# Side-chain swaps in an antibody Fv against a YolD-like protein

The target was a YolD-like family protein from Virgibacillus: MQDRGTIKWTASTMMMPEQTAMLKKYFAETEHKEKPILDEQQLADINMKLQCALHNDLTVKVKHFKNHDYYHVKGKLKMINSKRCTLQLNDADHTEIAFENLLDVTVL

The starting binder was an antibody Fv: VH: QVQLVQSGAEVKKPGASVKVSCETSGYKLLFFLISWVRQAPGHGLEWMGWIFIYDGVTNYAQKLQGRVTMTTDTSTSTAYMELRSLRSDDTAVYYCARSLSPKTPLYYWGQGTLVTVSS VL: DIQMTQSPSSVSASVGDRVTITCRASQGISNYLAWFQHKPGKAPKLLIYAASTLRSGVPSRFSGSGSGTDFTLTISSLQPEDFATYYCQQYYSSSYTFGQGTRLEIK

Structure prediction before any mutation:
């Protein structure tokens, strides 16, 4: 008889802090994405879309690599910083993306 | 289908200047770099600098600072490299080469321009 | 500036041989390394980028490997048209640099 027989050994109940840290590191590492290597056609396509969006003041959706993962941000292009080699968007967070981390651009 | 066409060979005297052109065709892209690379006889490839076509921002090789100027004419999609105060060891074939953005390789090369500096 | 050192300076080899050329960077450059083939009278030709990615149209006998500071170019079965000078080039920093070159001569 055991109305508490189901309180489990649950992971949270039985785990020491160092075991929990180990599991978090393991899951983070298994979810890491690799930075893809873009070919010359993909890079040319990105450049053409950025040029089009900048000249016509269009909204873009930008896929970029950050912290071992892929992110998307949407906004109009605020500026190109040639010295820093970055793209700045006019989104809520004023996102700045290095050219080397651009993965795709979609004109909306 | 990107093509880079350079101006013709030049013969110069020491102390003169030379200006080599590099016209690009294909897309009218604004977000690419034109690098200039030279090779003196018996020597390897030497990167001279690049220019970002979008706004004309340049980055020159340290040893050429003060003697080189790179410019663009975006209406004609043409890049220029001017080397001043020429010396005999500036005799080389000068190439333009294009990358699609910073931290990408030099995919496309012009045919080269021989510059001979002799007295 | 990031200095690129190639080894050997020259190689004599026969058709069919396997040839390996090395390139070492003075600091880590991740995989931002390209290999070029340069023949007299012609523009340099990009063979490999991102250390190991073969450019479209380049024969599969060419391969690249390495990351960080140490990189290799391998020609698995040398052909007569492979006689050339080979250069590594880093594009990690904004100031690109080339190795000094490796001249490949056919015996």
């Amino acid at each position: 008889m055991q109305d508490r027989g189901t309180i489990k050994w649950t992971a949270s109940t039985m785990m020491m802090p160092e075991q929990t840290a180990m599991l978090k590191k393991y899951f983070a590492e298994t979810e890491h994405k690799e930075k893809p290597i873009l070919d010359e056609q993909q890079l040319a396509d990105i450049n053409m879309k950025l040029q089009c969006a900048l000249h016509n003041d269009l909204t873009v959706k930008v896929k970029h690599f950050k912290n071992h993962d892929y992110y998307h941000v949407k906004g109009k292009l605020k500026m190109i910083n040639s010295k820093r080699c970055t793209l700045q968007l006019n989104d809520a967070d004023h996102t700045e993306i290095a050219f080397e981390n651009l993965l795709d651009v979609t004109v909306l | 289908q990107v093509q880079l066409v350079q101006s013709g060979a030049e013969v110069k005297k020491p102390g003169a200047s030379v200006k080599v052109s590099c016209e690009t065709s294909g897309y009218k892209l604004l977000f690419f770099l034109i690098s200039w690379v030279r090779q003196a006889p018996g020597h390897g490839l030497e990167w001279m600098g690049w220019i970002f076509i979008y706004d004309g921002v340049t980055n020159y090789a340290q040893k050429l600072q003060g003697r080189v100027t790179m410019t663009t004419d975006t209406s004609t999609s043409t890049a220029y490299m001017e080397l001043r105060s020429l010396r005999s060891d500036d005799t080389a074939v000068y190439y333009c080469a294009r990358s699609l953005s910073p931290k990408t390789p030099l995919y496309y090369w012009g045919q080269g321009t021989l510059v001979t500096v002799s007295s | 500036d990031i200095q690129m050192t190639q080894s050997p300076s020259s190689v004599s080899a026969s058709v069919g041989d396997r040839v390996t050329i090395t390139c070492r960077a003075s600091q880590g450059i991740s995989n931002y390394l390209a290999w070029f083939q340069h023949k007299p009278g012609k523009a340099p030709k990009l063979l490999i980028y991102a250390a190991s990615t073969l450019r479209s149209g380049v024969p599969s006998r060419f391969s690249g490997s390495g990351s960080g500071t140490d990189f290799t170019l391998t020609i698995s079965s040398l052909q007569p048209e492979d006689f050339a000078t080979y250069y590594c080039q880093q594009y990690y920093s904004s100031s690109y640099t080339f190795g000094q070159g490796t001249r490949l001569e056919i015996k």

Binder residues carry the prefix H: for the heavy chain or L: for the light chain, and target residues have no prefix. Numbering is sequential along each chain. All structures and binding outcomes described here were predicted by computation, and none was measured.

The site ran along a helical stretch of the target, from E40 through L43, N47 and Q51 to L54. It also took in I80, S82, C85, F99 and E100. The heavy-chain loops covered most of this surface, while the light chain reached K35, I37 and E40. Each trial was compared with the parent sequence, meaning the best design up to that point.

## Trial 1: S to I at position H:101

Swapping S to I at position H:101, in CDR-H3, was predicted to improve binding. The small, polar serine had only grazed F99, whereas isoleucine nestled against L43, I46, N47 and F99. H:F31 also gained contact with F99. The larger side chain probably filled a mostly hydrophobic space that serine had left open. The swap was carried forward.

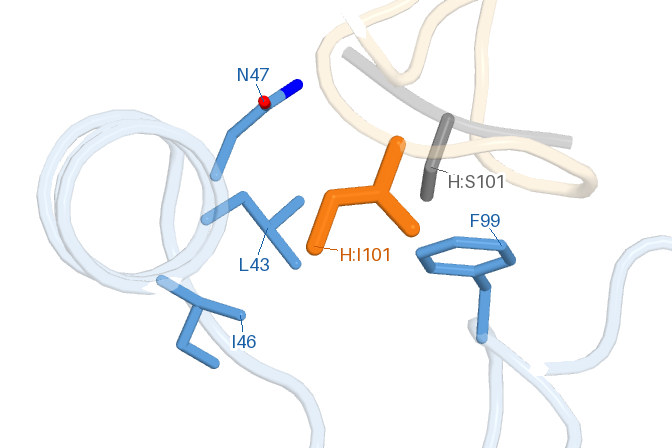
S to I at position H:101, with the old side chain in gray, the new one in orange, and target L43, I46, N47 and F99 in blue. Only one of the repeated predictions is pictured each time, with dashes for its possible hydrogen bonds; a bond that most other predictions lack is treated as absent in the text.

## Trial 2: L to I at position H:100

Next door, L to I at position H:100 was predicted to boost binding. Both residues rested against E40, L43 and A44 and made a backbone hydrogen bond to N47, so the contacts did not explain the gain. Isoleucine branches closer to the backbone and may have suited the loop's shape better. It joined H:I101 in the parent sequence.

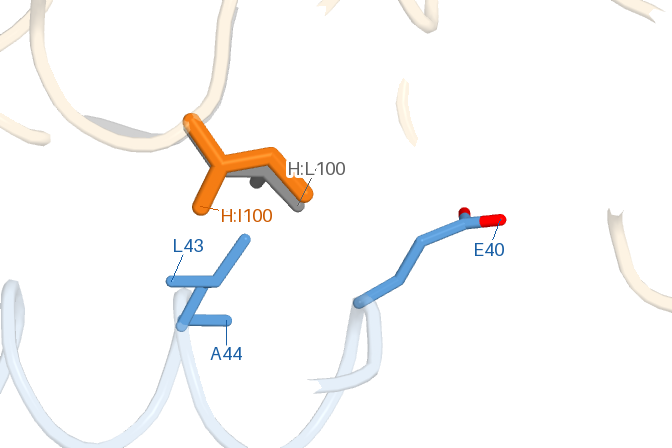
L to I at position H:100, beside target E40, L43 and A44.

## Trial 3: L to V at position H:30, I to L at H:101, P to D at H:102

Together, these swaps were predicted to impair binding. In CDR-H1, H:V30 kept the backbone hydrogen bond to Q51 but no longer packed against it. In CDR-H3, H:L101 only brushed the helix and lost F99, while H:D102 retained proline's contact with C85 but not with F99. Looser packing around F99 was a plausible cause, though no single swap could be blamed. The parent sequence was retained.

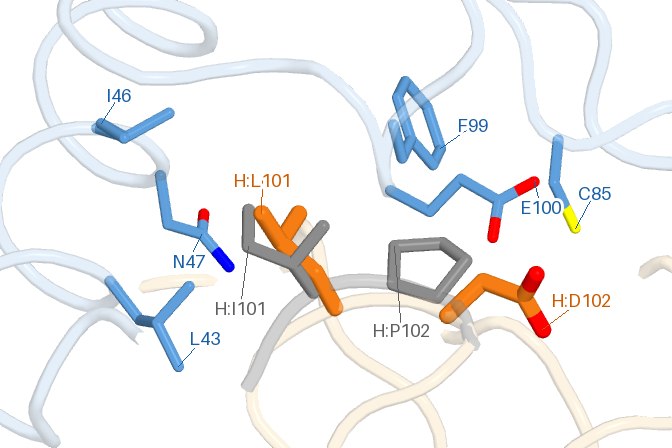
I to L at position H:101 and P to D at H:102, with target L43, I46, N47, C85, F99 and E100.

## Trial 4: T to I at position H:104

The CDR-H3 swap T to I at position H:104 was predicted to be harmful and was discarded. Threonine had sat against L43, but isoleucine made only glancing contact with L43 and E100. The bulkier residue may have fitted poorly, despite having a hydrophobic neighbour.

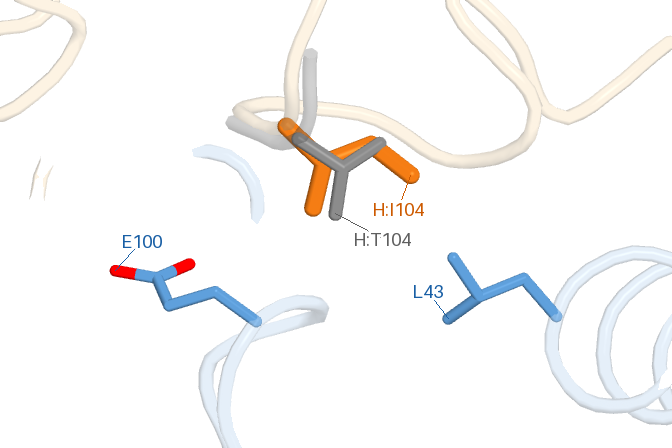
T to I at position H:104, near target L43 and E100.

## Trial 5: F to Q at position H:31

Changing F to Q at position H:31, in CDR-H1, was predicted to diminish binding sharply. The phenylalanine had lain among N47, L50, Q51, L54, I80 and F99. Glutamine kept the backbone bond to N47 and added hydrogen bonds to Q51 and S82, but packed only against Q51. The backbone bonds from H:K28 and H:L30 to Q51 also disappeared. New polar contacts apparently could not replace a ring buried among hydrophobic groups, and H:F31 stayed.

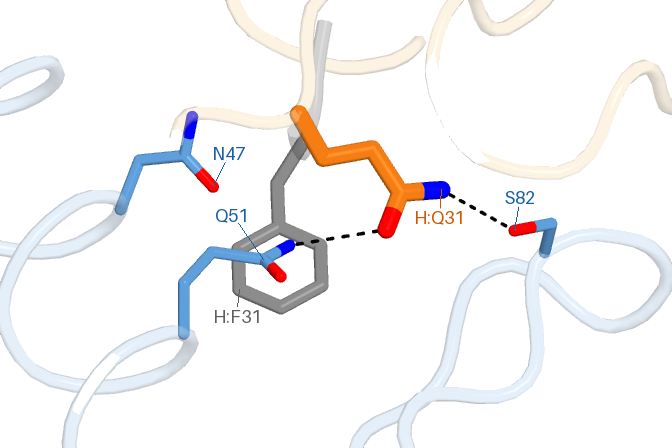
F to Q at position H:31, with the old binder laid onto the new pose and target N47, Q51 and S82 shown.

## Trial 6: F to K at position H:52

In CDR-H2, F to K at position H:52 was predicted to be very harmful. Phenylalanine had spanned I80, S82 and F99, whereas lysine engaged only S82, packing against it and hydrogen bonding to its backbone. H:Y54 also lost L54 and I80, and H:F31 lost L54. This suggested that the three aromatic residues supported one another over the hydrophobic patch. The swap was dropped.

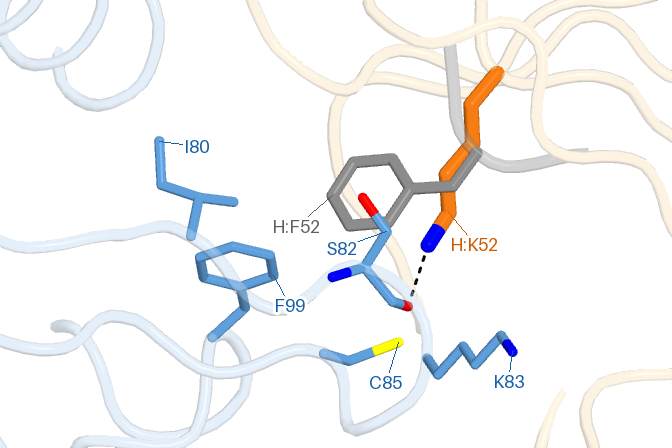
F to K at position H:52, with target I80, S82, K83, C85 and F99.

## Trial 7: Y to M at position H:108

The swap Y to M at position H:108, at the end of CDR-H3, was predicted to diminish binding. Tyrosine had formed a hydrogen bond to E40. Methionine has no hydroxyl to offer a carboxylate and made no lasting contact with the target. The missing bond probably accounted for the loss, and tyrosine was kept.

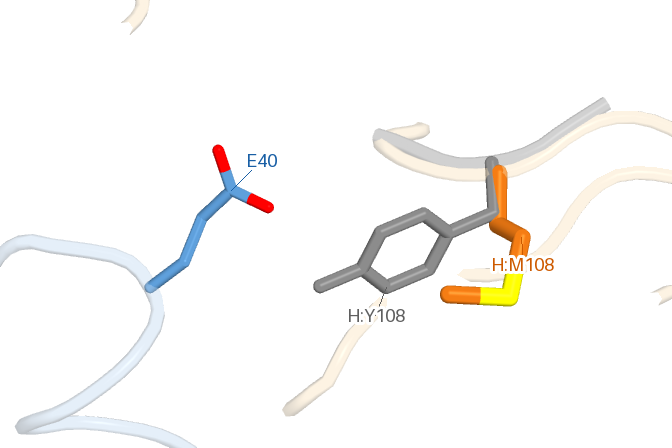
Y to M at position H:108, with target E40.

## Trial 8: F to Y at position H:52, I to F at H:100, N to D at L:31

This combination was predicted to impair binding and was not adopted. H:Y52 held S82 and F99 but lost I80. H:F100 still lay against E40, L43 and A44 but lacked the backbone bond to N47, and H:L29 and H:I101 lost their packing with N47 too. Position L:31, in CDR-L1, merely skimmed I37 before and after. The larger heavy-chain residues may have disturbed the fit around N47 and I80.

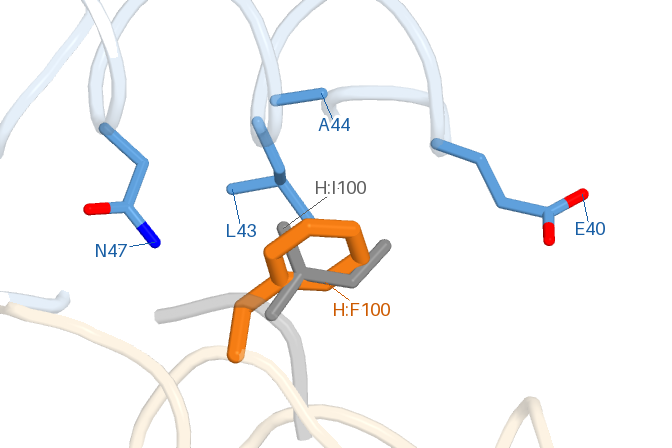
I to F at position H:100, with target E40, L43, A44 and N47.

## Trial 9: Y to L at position L:49

The framework swap Y to L at position L:49 was predicted to be harmless, leaving binding about the same. Tyrosine had leaned on I37, which leucine scarcely reached, and H:T104 lost its contact with L43. Neither contact therefore seemed essential, so the loss of L43 packing alone was unlikely to explain trial 4. The parent sequence was unchanged.

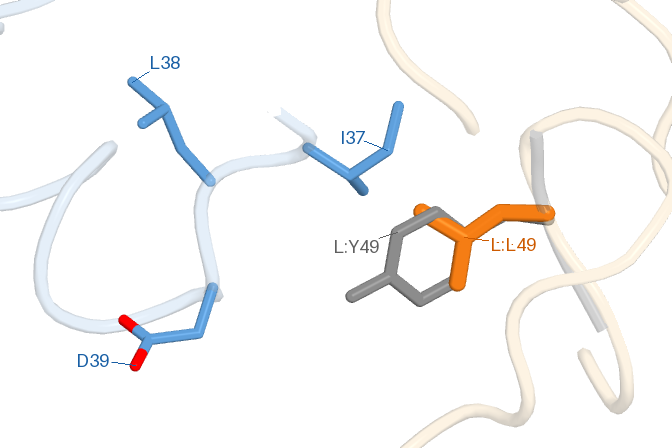
Y to L at position L:49, beside target I37, L38 and D39.

## Trial 10: K to Y at position H:28, L to W at H:29, F to Y at H:31

These CDR-H1 swaps were predicted to impair binding severely. H:Y28 touched A44 instead of bonding to Q51, and H:W29 met H55 in place of N47, M48 and Q51. Of phenylalanine's partners, H:Y31 retained only Q51 and I80. H:L30 lost its bond to Q51, and both H:F52 and H:Y54 lost I80. The added bulk probably displaced the loop along the helix, and the set was rejected.

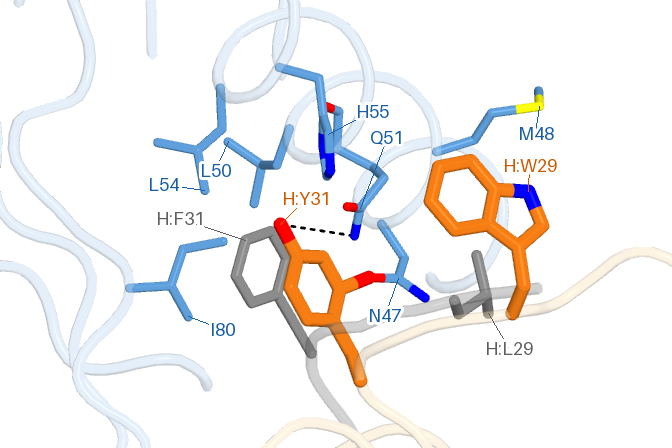
F to Y at position H:31 and L to W at H:29, with target N47, M48, L50, Q51, L54, H55 and I80.

## Trial 11: F to V at position H:52, P to N at H:102, T to L at L:53

Made together, these swaps were predicted to diminish binding greatly, and none was kept. H:V52 held only S82 and H:N102 only C85, so both had let go of F99. H:V52 and H:Y54 lacked contact with I80, and the backbone bonds from H:L30 to Q51 and H:F31 to N47 vanished. Position L:53, in CDR-L2, packed against I37 either way, which made the heavy-chain changes the likelier cause.

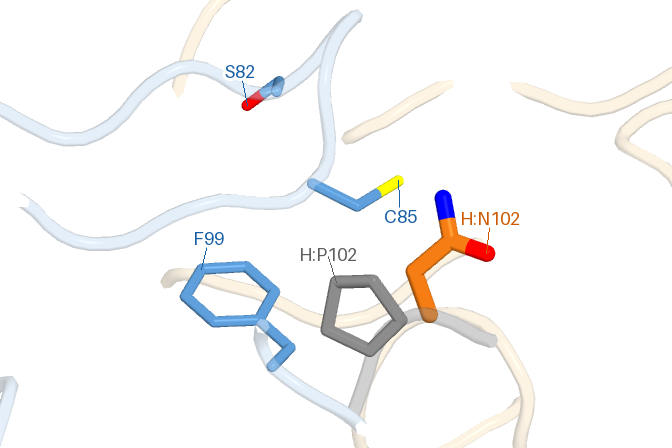
P to N at position H:102, with target S82, C85 and F99.

## Trial 12: L to Y at position H:29, P to N at H:102, Y to D at H:107

This set was predicted to be strongly harmful. H:Y29 kept M48 and Q51 but lost N47, H:K28 lost its bond to Q51, and H:N102 again missed F99. In CDR-H3, H:Y107 had covered E40 and L43, whereas aspartate placed a negative charge near the acidic E40. Repulsion and lost packing may both have contributed. The parent sequence stood.

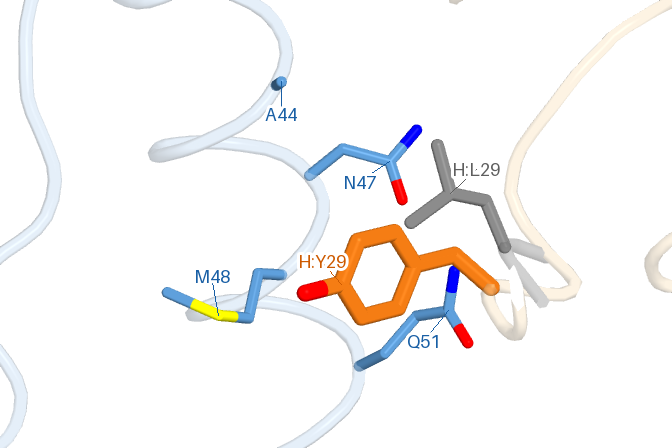
L to Y at position H:29, with target A44, N47, M48 and Q51.

## Trial 13: Y to K at position H:54, D to V at H:55, T to S at H:104

The combined swaps were predicted to impair binding markedly and were set aside. In CDR-H2, H:K54 found no stable partner where tyrosine had covered L54 and I80, and H:V55 could not reproduce aspartate's hydrogen bond to S82. H:S104 made only faint contact with L43, where threonine had packed. Each swap weakened a contact, so their shares of the loss could not be separated.

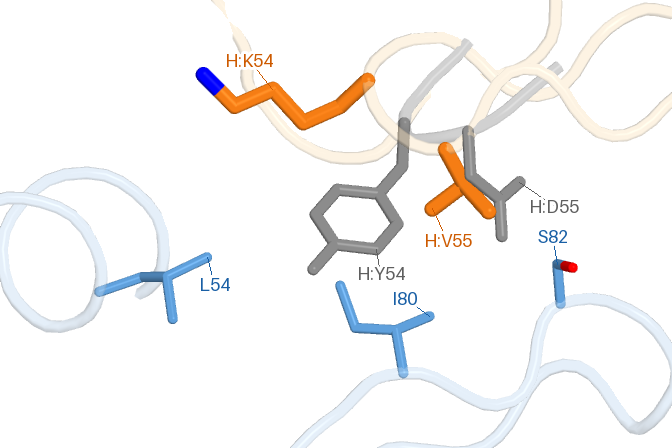
Y to K at position H:54 and D to V at H:55, with target L54, I80 and S82.

## Trial 14: Y to I at position H:54, K to H at H:103, R to Y at L:55

As a group, these swaps were predicted to be very harmful. H:I54, although hydrophobic, did not reach L54 or I80, and H:F31 lost L54 while H:F52 lost I80. In CDR-H3, H:H103 touched E100 without lysine's salt bridge. In CDR-L2, L:Y55 replaced arginine's salt bridge to E40 with a hydrogen bond. Poorer packing and lost charge pairing were both plausible causes, and the swaps were discarded.

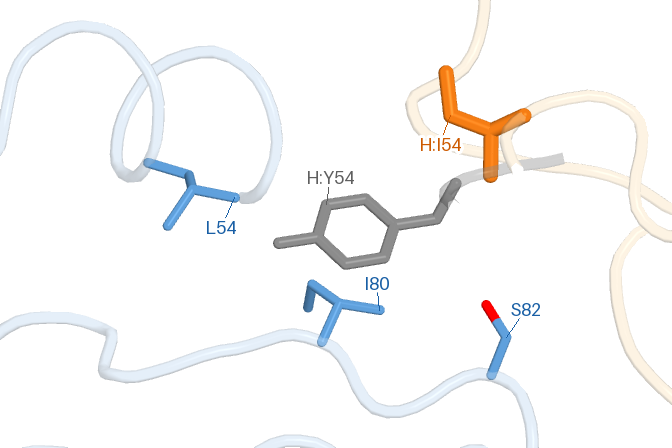
Y to I at position H:54, near target L54, I80 and S82.

## Trial 15: Y to M at position H:27, F to I at H:32, Y to M at L:49

Together, these swaps were predicted to improve binding. In CDR-H1, H:M27 packed against M48, a contact that tyrosine had made in the starting design but no longer held steadily in the parent sequence. Position H:32 only grazed N47 before and after. L:M49 gave up I37 and H:T104 lost L43, much as in trial 9. Elsewhere, H:L33 gained contact with C85, and H:T58 formed a backbone hydrogen bond to K83. The new contacts may have supplied the benefit, but no one swap could be credited. The whole set was kept.

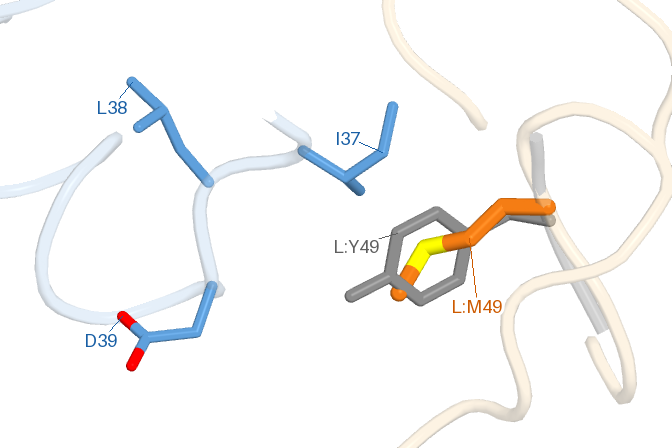
Y to M at position L:49, with target I37, L38 and D39.

## What the target wants from a binder

The best design combined the swaps of trials 1, 2 and 15 and was predicted to bind far better than the starting Fv: VH: QVQLVQSGAEVKKPGASVKVSCETSGMKLLFILISWVRQAPGHGLEWMGWIFIYDGVTNYAQKLQGRVTMTTDTSTSTAYMELRSLRSDDTAVYYCARSIIPKTPLYYWGQGTLVTVSS VL: DIQMTQSPSSVSASVGDRVTITCRASQGISNYLAWFQHKPGKAPKLLIMAASTLRSGVPSRFSGSGSGTDFTLTISSLQPEDFATYYCQQYYSSSYTFGQGTRLEIK

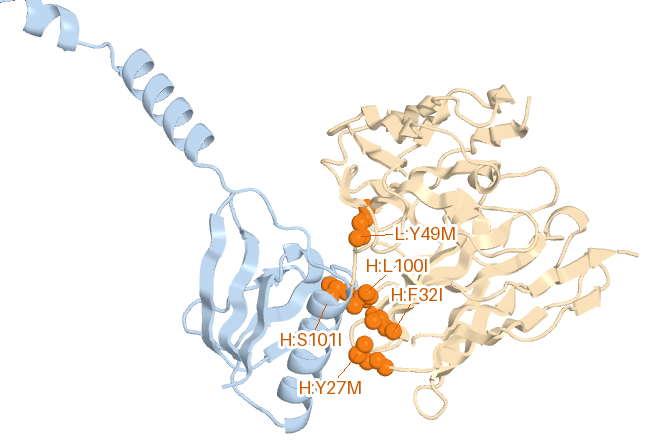
The final complex, with the target in pale blue, the binder in pale orange, and side chains that differ from the start as orange spheres.

The predictions favored aromatic coverage of the patch formed by L50, L54, I80 and F99. Single swaps supported phenylalanine at H:31 and H:52, while the case for H:Y54 rested on combined swaps. In CDR-H3 they favored isoleucine at H:100 and H:101, against the helix around L43 and N47. Every set that replaced H:P102 with a polar residue lost that position's contact with F99 and fared worse.

Around this core, the predictions favored a hydrogen-bond donor for E40, supplied by H:Y108, and threonine over isoleucine at H:104. Combined swaps gave less direct support for positive partners facing the glutamates, L:R55 for E40 and H:K103 for E100, and for H:D55 bonding to S82. Position L:49 tolerated change.

The predictions disfavored polar or charged replacements for the core aromatics and, less certainly, extra bulk at H:28, H:29 or H:100 and a negative charge beside E40. New hydrogen bonds did not make up for lost core packing.